# Substitutions in a minibinder against TcpC

The surface that this binder covered on TcpC, a conjugative transposon protein from Actinomyces, combined a helical patch, a short stretch of strand and several loops rich in charged and polar residues. The target sequence may represent a single domain of the protein.

Target sequence: MCGLAAGDQQVPVQAPVGDITTIAPGVGVPVVDGAGPGIRTGISRCFAHSPTGAVVASANWMKWFSSQQRLPEVITTLMAEGEDRDRLARQVDDGWDGSTTSPVGIKGFKVDVRSSDEVVVTLAVRTGRSSDEGLVSWPVLLRWENGDWKVVAPASNAWGQEPVASVAAGGFTEWNI

Starting binder, 63 residues: RSLEEKIRSFFEFAAMQFGPPFLAFEAMVSDGVPREEARDYLRSFLEDMYRFFEKFLERLEKQ

Folding the sequences together gives this model.
């Protein structure tokens, strides 16, 4: 209940205009006026109930998750409730040693609106291991739950990630964050 | 949870951790990135995996 208006319901065809807010050394999340995050203390959260809100939410989750910043809190705060989230939480509990990593770089997005409460935002990402690194397509399913966009964990780690040749070849809207 | 279940869960986390870098490597190969650059990427990736599993072994020894 963070008070953001739902706003424009059109699917974004250009990168959202906004700023980057540092959440940890070398780790930043996008902040888009009107779309979120409306709460920036702790795990950034509270996004507009809109396709643009979902895009910004997916990118916030990606930066928190891929940098391993406070992973258990990221999972409970930003991910949809259910057995698949609980399984992911157990994987983190057993496998994560508390260390952080450099976040993936986002290079683009594309949006599939399934309903007002369910959107797939596919992000084109680079892991940052090499300047010549190829791109990975990472579909992020979001569901509107408990007044915010929540990322849905896949069954059995089936994230649907695929290699992709370029932002253009993958049909992405360019967004460099 | 049993030790077996914890080990299985750890390997599932490792798969999640290292999946994206492996796919990025696959994309480099598909794009025709020079063989030496692809090899250096793979070497770096394998070194990270080795350190990751070594840390896991250390944690098991302390339990």

The binder's first helix ran from the target's helical patch, around Q91 and D94, past W138 to the loops bearing E133 and P163. Its second helix faced target R129 and D97.

Every structure and effect described here came from computational prediction rather than measurement. Each trial was made from, and compared with, the baseline, meaning the best design up to that point.

## Trial 1: E to L at position 12, A to K at position 24

In the first helix, binder E12 hydrogen-bonded to target Q91 and, through the backbone, to N157, while binder A24 rested against target E133. The pair of substitutions was predicted to be strongly deleterious and was dropped. The variant could not be placed reliably on the target. Lost polar bonding at 12 or crowding at 24 could have been responsible, but the two could not be separated.

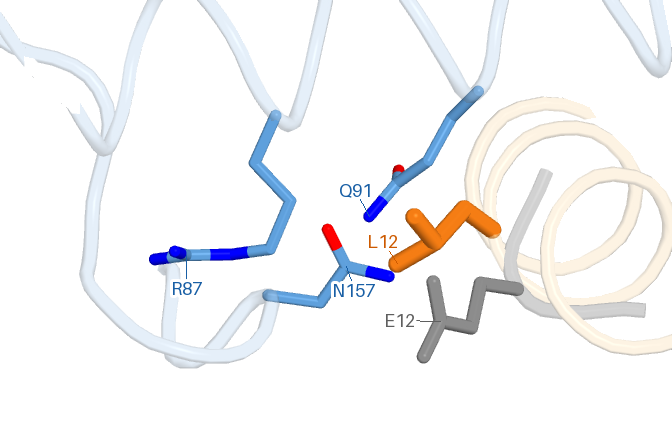
E to L at position 12, laid onto the earlier design's pose near target R87, Q91 and N157, with the old side chain gray, the new one orange and target residues blue. Each close-up shows one of several predicted models, with close polar atoms joined by dashes; the text counts only contacts that most of the models share.

## Trial 2: E to Y at position 26

Binder E26 lay against target P163. Tyrosine was predicted to be neutral here, so the baseline stood. Y26 touched the same proline, while the second helix lost some contact with target R129 and S130. Aromatic rings often stack well on proline, but this one brought no net gain.

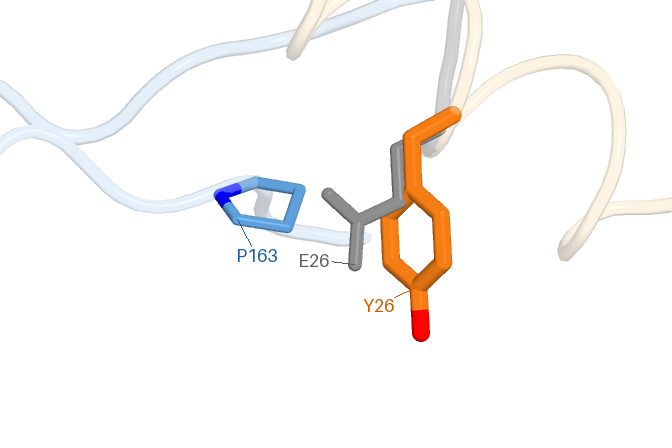
E to Y at position 26, beside target P163.

## Trial 3: L to V at position 23

Binder L23 contacted target V136 and Q161. The substitution was predicted to be beneficial, and the variant became the baseline. V23 kept those partners and added target E162 and P163. The shorter side chain may have let the helix settle against this loop in that particular design.

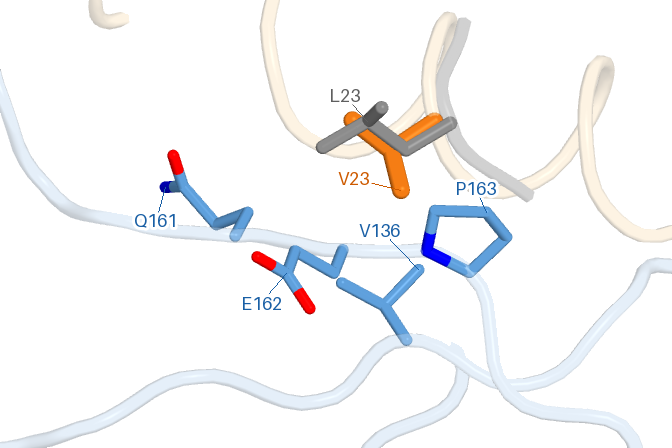
L to V at position 23, with target V136, Q161, E162 and P163.

## Trial 4: A to H at position 27

Binder A27 sat against target G134 and P163. A strongly deleterious effect was predicted, and alanine stayed. No dependable bound arrangement emerged with histidine. A methyl group can fit close to a glycine and a proline, whereas an imidazole ring probably needed more room than these loops offered.

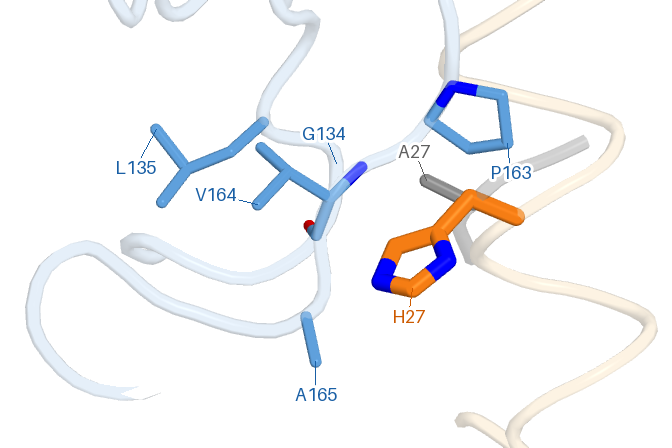
A to H at position 27, among target G134, L135, P163, V164 and A165.

## Trial 5: S to N at position 9

Binder S9 hydrogen-bonded to target D94 and to the backbone of R90. Asparagine was predicted to be beneficial and joined V23 in the baseline. N9 retained the bond to D94 and lay against target R90, Q91 and D94, while binder E12 traded its bond to Q91 for another to N157. The longer amide probably covered more of the target helix while still satisfying the aspartate.

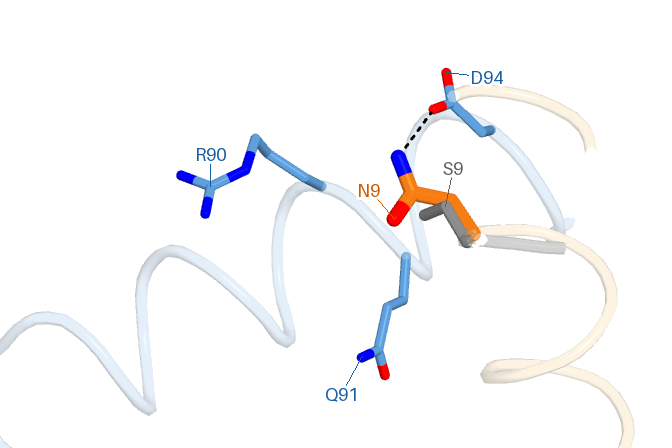
S to N at position 9, with target R90, Q91 and D94.

## Trial 6: S to I at position 44

Binder S44, in the second helix, only grazed target R129. The prediction for isoleucine was neutral, and it was not kept. I44 was just as marginal a partner for the arginine, so the added hydrophobic bulk apparently found little to cover.

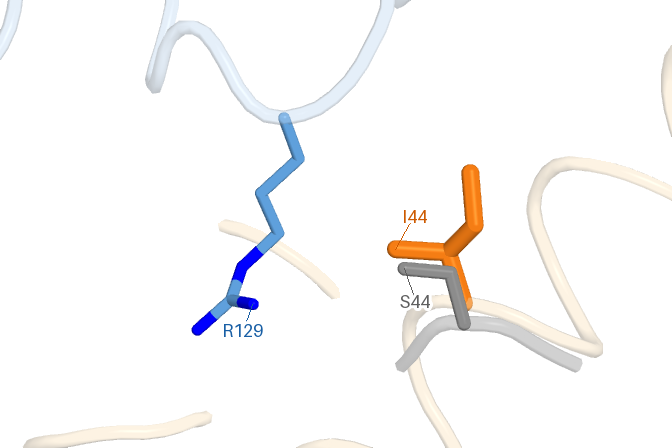
S to I at position 44, near target R129.

## Trial 7: Q to T at position 17, F to V at position 45

Binder Q17 hydrogen-bonded to target Q68, and binder F45 leaned on target R129. Together, the substitutions were predicted to be beneficial, and both entered the baseline. T17 and V45 preserved those interactions with smaller side chains. Binder P21 gained contact with target T127, although F13 lost contact with target Q91 and A24 lost a backbone bond to target G134. The binder may have seated itself better, but neither substitution could be credited alone.

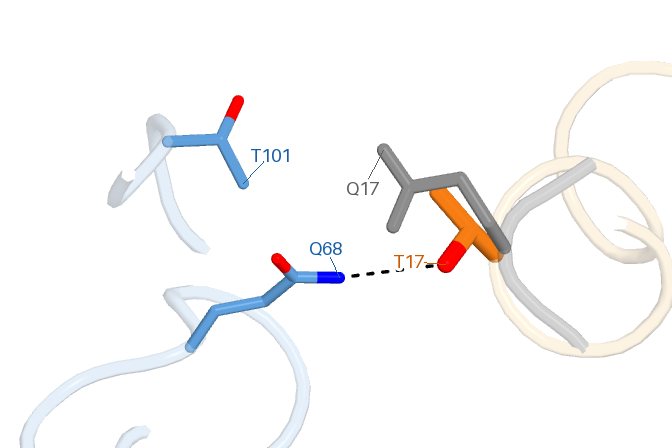
Q to T at position 17, with target Q68 and T101.

## Trial 8: Y to F at position 41

Binder Y41 lay across target R129, S130 and E133. Removing its hydroxyl was predicted to be neutral, leaving the baseline unchanged. F41 held on to R129 and E133 but not S130, and binder K55 formed a salt bridge with target D97. The ring seemed to supply most of what this position contributed.

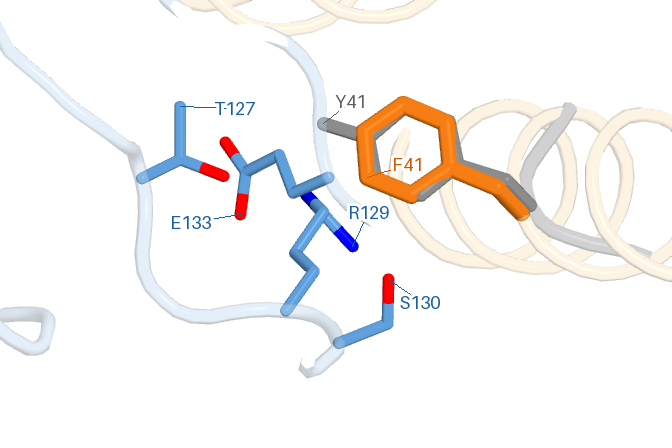
Y to F at position 41, with target T127, R129, S130 and E133.

## Trial 9: F to R at position 52

Binder F52, in the second helix, made only glancing contact with target G95. Arginine was predicted to be deleterious and was discarded. R52 did gain a hydrogen bond to target Q68 and a salt bridge with D97, but binder P21 and A24 lost contact with target T127 and E133. The phenylalanine may have supported the binder's own packing, which new polar bonds could not replace.

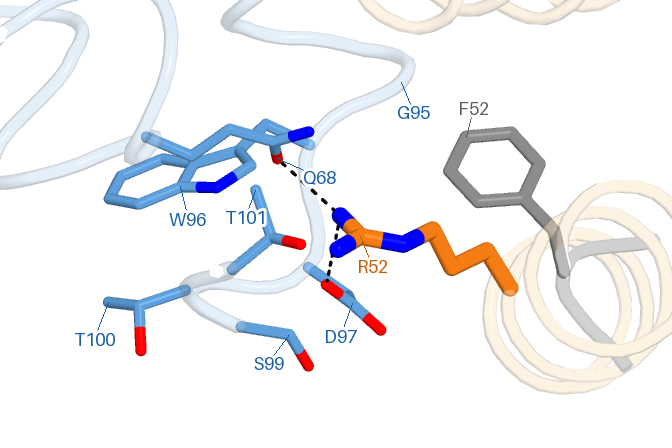
F to R at position 52, with target residues including Q68, G95 and D97.

## Trial 10: E to N at position 12

Binder E12 touched target Q91 and hydrogen-bonded to N157, partly through the backbone. This substitution came out neutral in the prediction and was not adopted. N12 still touched Q91 and bonded to N157, suggesting that the negative charge was dispensable. Elsewhere, binder K55 engaged target D97 and S99, while M16 lost contact with target L88.

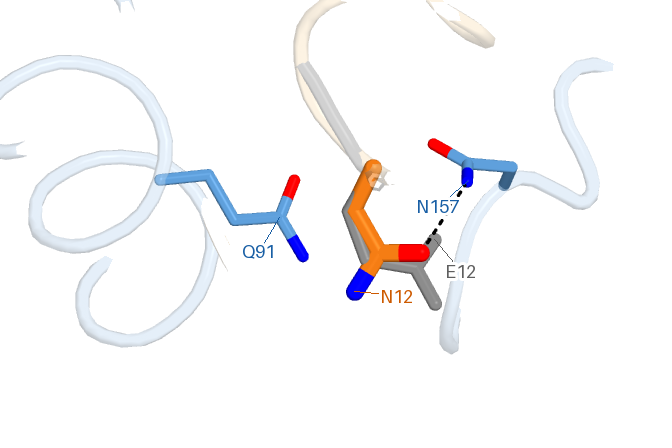
E to N at position 12, with target Q91 and N157.

## Trial 11: V to L at position 23

Binder V23 contacted target V136, Q161, E162 and P163. Restoring leucine was predicted to be neutral, and valine remained. L23 gave up E162 and P163, and contacts shifted along the target loop around E133. The earlier advantage of valine did not reappear, perhaps because the substitutions made since then had changed how the binder sat.

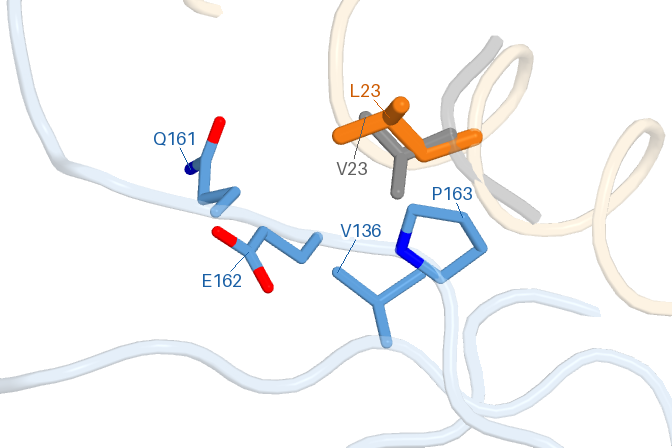
V to L at position 23, with target V136, Q161, E162 and P163.

## Trial 12: E to N at position 12, K to R at position 55

Binder E12 engaged target Q91 and N157, while K55, in the second helix, merely brushed target D97 and S99. The combination was predicted to be neutral, so neither substitution was retained. N12 kept both partners, and R55 formed a salt bridge with D97. That bridge may have been too exposed to add much, or was offset by lost contacts with target L88, D132 and E133.

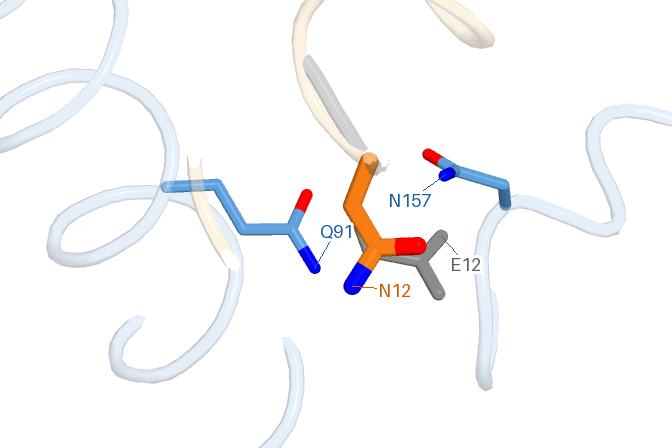
E to N at position 12, with target Q91 and N157.

## Trial 13: A to S at position 27

Binder A27 was tucked against target G134 and P163. With serine, the predicted effect was neutral, and the baseline held. S27 preserved those contacts and hydrogen-bonded to the backbone of target L135 and V164. It was evidently small enough to fit, unlike histidine, though its new bonds may only have repaid the cost of stripping water from a hydroxyl.

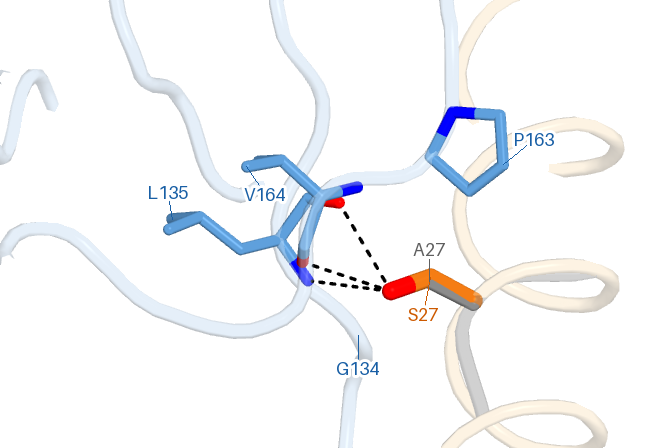
A to S at position 27, with target G134, L135, P163 and V164.

## Trial 14: E to A at position 4, F to R at position 52

Binder E4, in the first helix, had no consistent target partner, and F52 skimmed target G95. The two were predicted to be deleterious together and were set aside. A4 stayed out of contact, while R52 bonded to target Q68, S99 and D97. Binder F13, M16 and P21 lost contact with target L71, W159 and T127, respectively. Since arginine alone had also been unfavorable, it was the likelier cause.

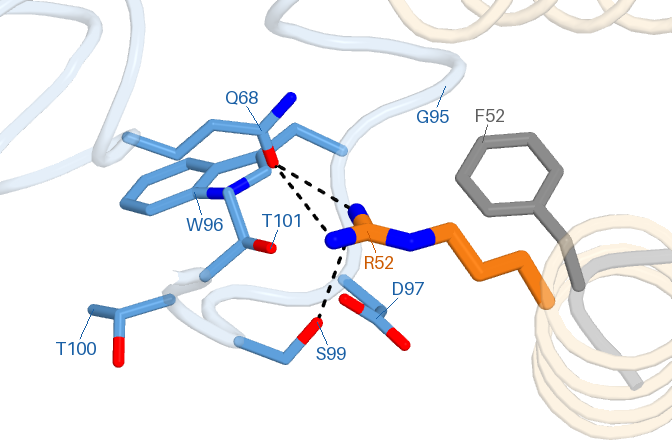
F to R at position 52, with target residues including Q68, D97 and S99.

## Trial 15: D to L at position 31

Binder D31, late in the first helix, had slight contact with target G134 and A165. Leucine was predicted to be strongly deleterious and was rejected. L31 found no stable partner, and binder P21, A24 and M28 lost contact with target T127, E133 and D132, respectively. This end of the helix may have shifted, but the weak contacts of D31 did not explain so large an effect.

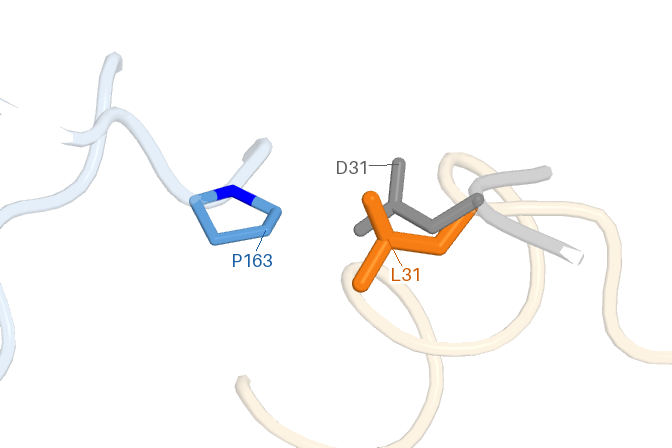
D to L at position 31, with the old binder laid onto the new pose near target P163.

## Trial 16: F to L at position 13, K to I at position 55

Binder F13 nestled among target L71, V92, G95 and W96, whereas K55 lay at the fringe of target D97 and S99. The prediction for the pair was strongly deleterious, and the baseline was kept. The modelled complex was too uncertain to interpret. Leucine may have underfilled the hydrophobic site, although isoleucine beside the polar loop could also have contributed.

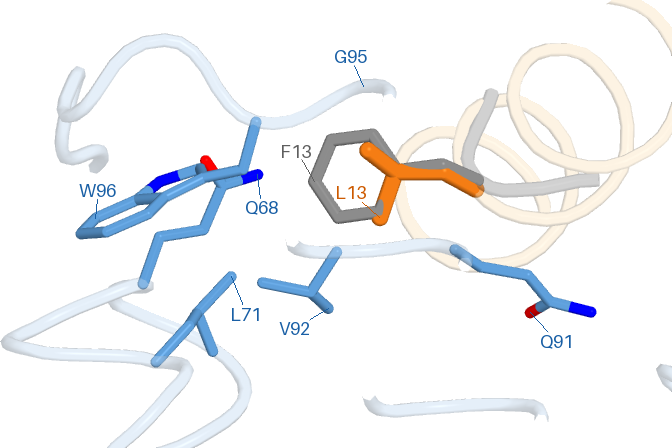
F to L at position 13, with target residues including L71, V92, G95 and W96.

## Trial 17: V to F at position 23

Binder V23 lay against target V136 and the loop from Q161 to P163. Phenylalanine was predicted to be neutral and did not displace it. F23 reached the same residues, so the site appeared open enough to accept hydrophobic side chains of quite different sizes.

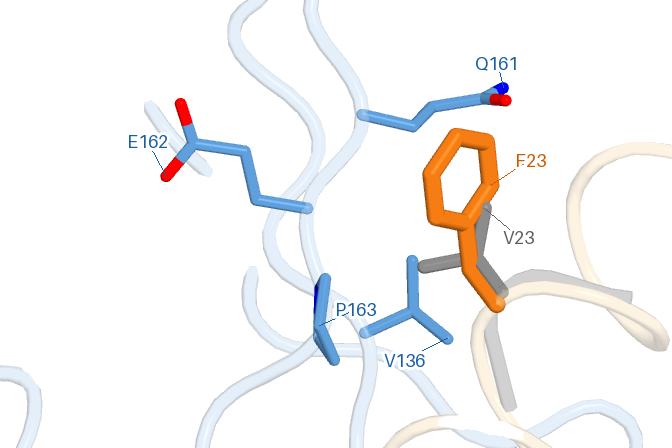
V to F at position 23, with target V136, Q161, E162 and P163.

## Trial 18: E to Q at position 12

Binder E12 rested on target Q91 and bonded to N157. A neutral effect was predicted for glutamine, and glutamate stayed. Q12 reproduced those interactions, again suggesting that a polar side chain served here with or without a charge.

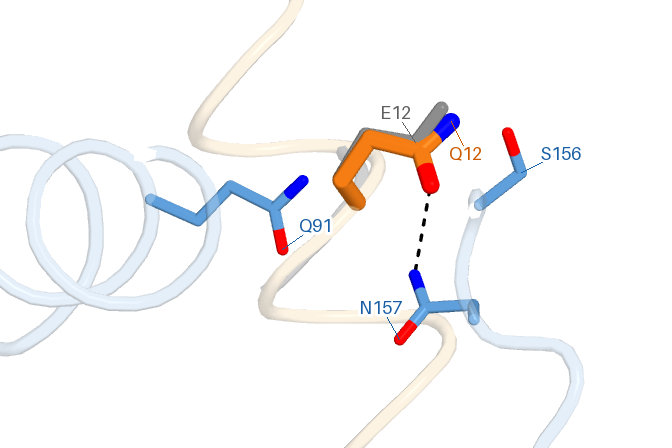
E to Q at position 12, with target Q91, S156 and N157.

## Trial 19: N to T at position 9

Binder N9 spanned target R90, Q91 and D94, hydrogen-bonding to the last. Threonine was predicted to be strongly deleterious and was not carried forward. T9 kept the bond to D94 but lost R90 and Q91, and binder E12 switched a hydrogen bond from target N157 back to Q91. Like serine, threonine probably lacked the reach of asparagine, and its branching may also have suited the helix poorly.

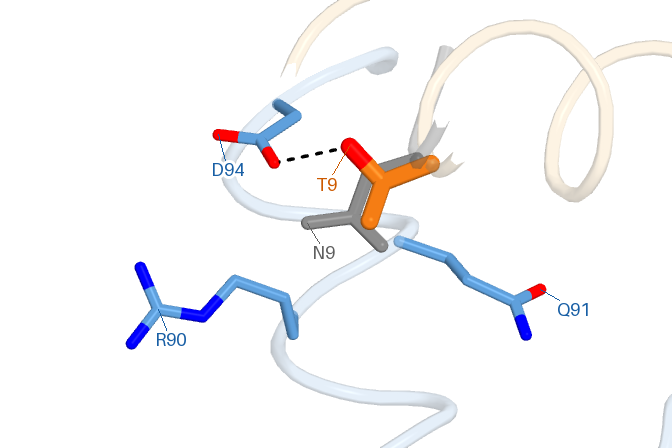
N to T at position 9, with target R90, Q91 and D94.

## The final design

The best design was the baseline established in trial 7. It carried S to N at position 9, Q to T at position 17, L to V at position 23 and F to V at position 45. Its interface was modelled with confidence and was predicted to be far better than that of the starting binder.

Final sequence: RSLEEKIRNFFEFAAMTFGPPFVAFEAMVSDGVPREEARDYLRSVLEDMYRFFEKFLERLEKQ

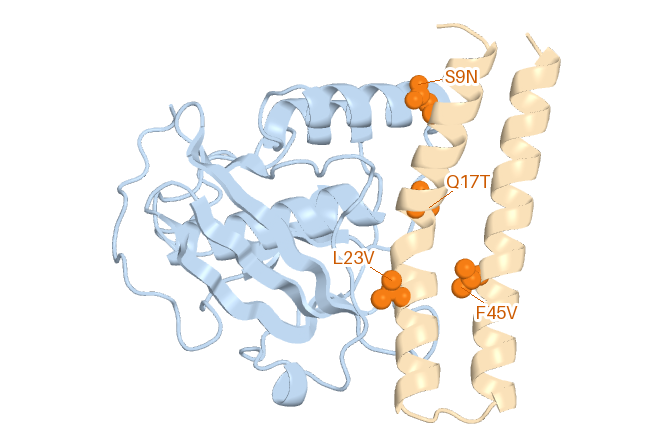
The final complex, with the target pale blue, the binder pale orange and side chains that differ from the start as orange spheres.

## What the predictions favored on this target

The first helix carried most of the modelled interface. Against the target's helical patch, the predictions favored asparagine at binder position 9 over serine or threonine. Position 12 accepted glutamate, glutamine or asparagine beside target Q91 and N157. Binder F13 and M16 supplied hydrophobic contact, although the need for F13 was never tested alone. Farther along, position 23 accepted valine, leucine or phenylalanine, while position 27 called for a small residue, alanine or serine.

On the second helix, either tyrosine or phenylalanine served at position 41, and binder D48 formed a salt bridge with target R129. Binder T17 and V45, facing target Q68 and R129, were favored as a pair.

The predictions argued against threonine at binder position 9, histidine at 27, leucine at 31 and arginine at 52, and against the pairs L12 with K24 and L13 with I55. Extra salt bridges to target D97 brought no net gain. Overall, the predictions favored side chains that fitted their sites and preserved contact along the first helix over added bulk or charge.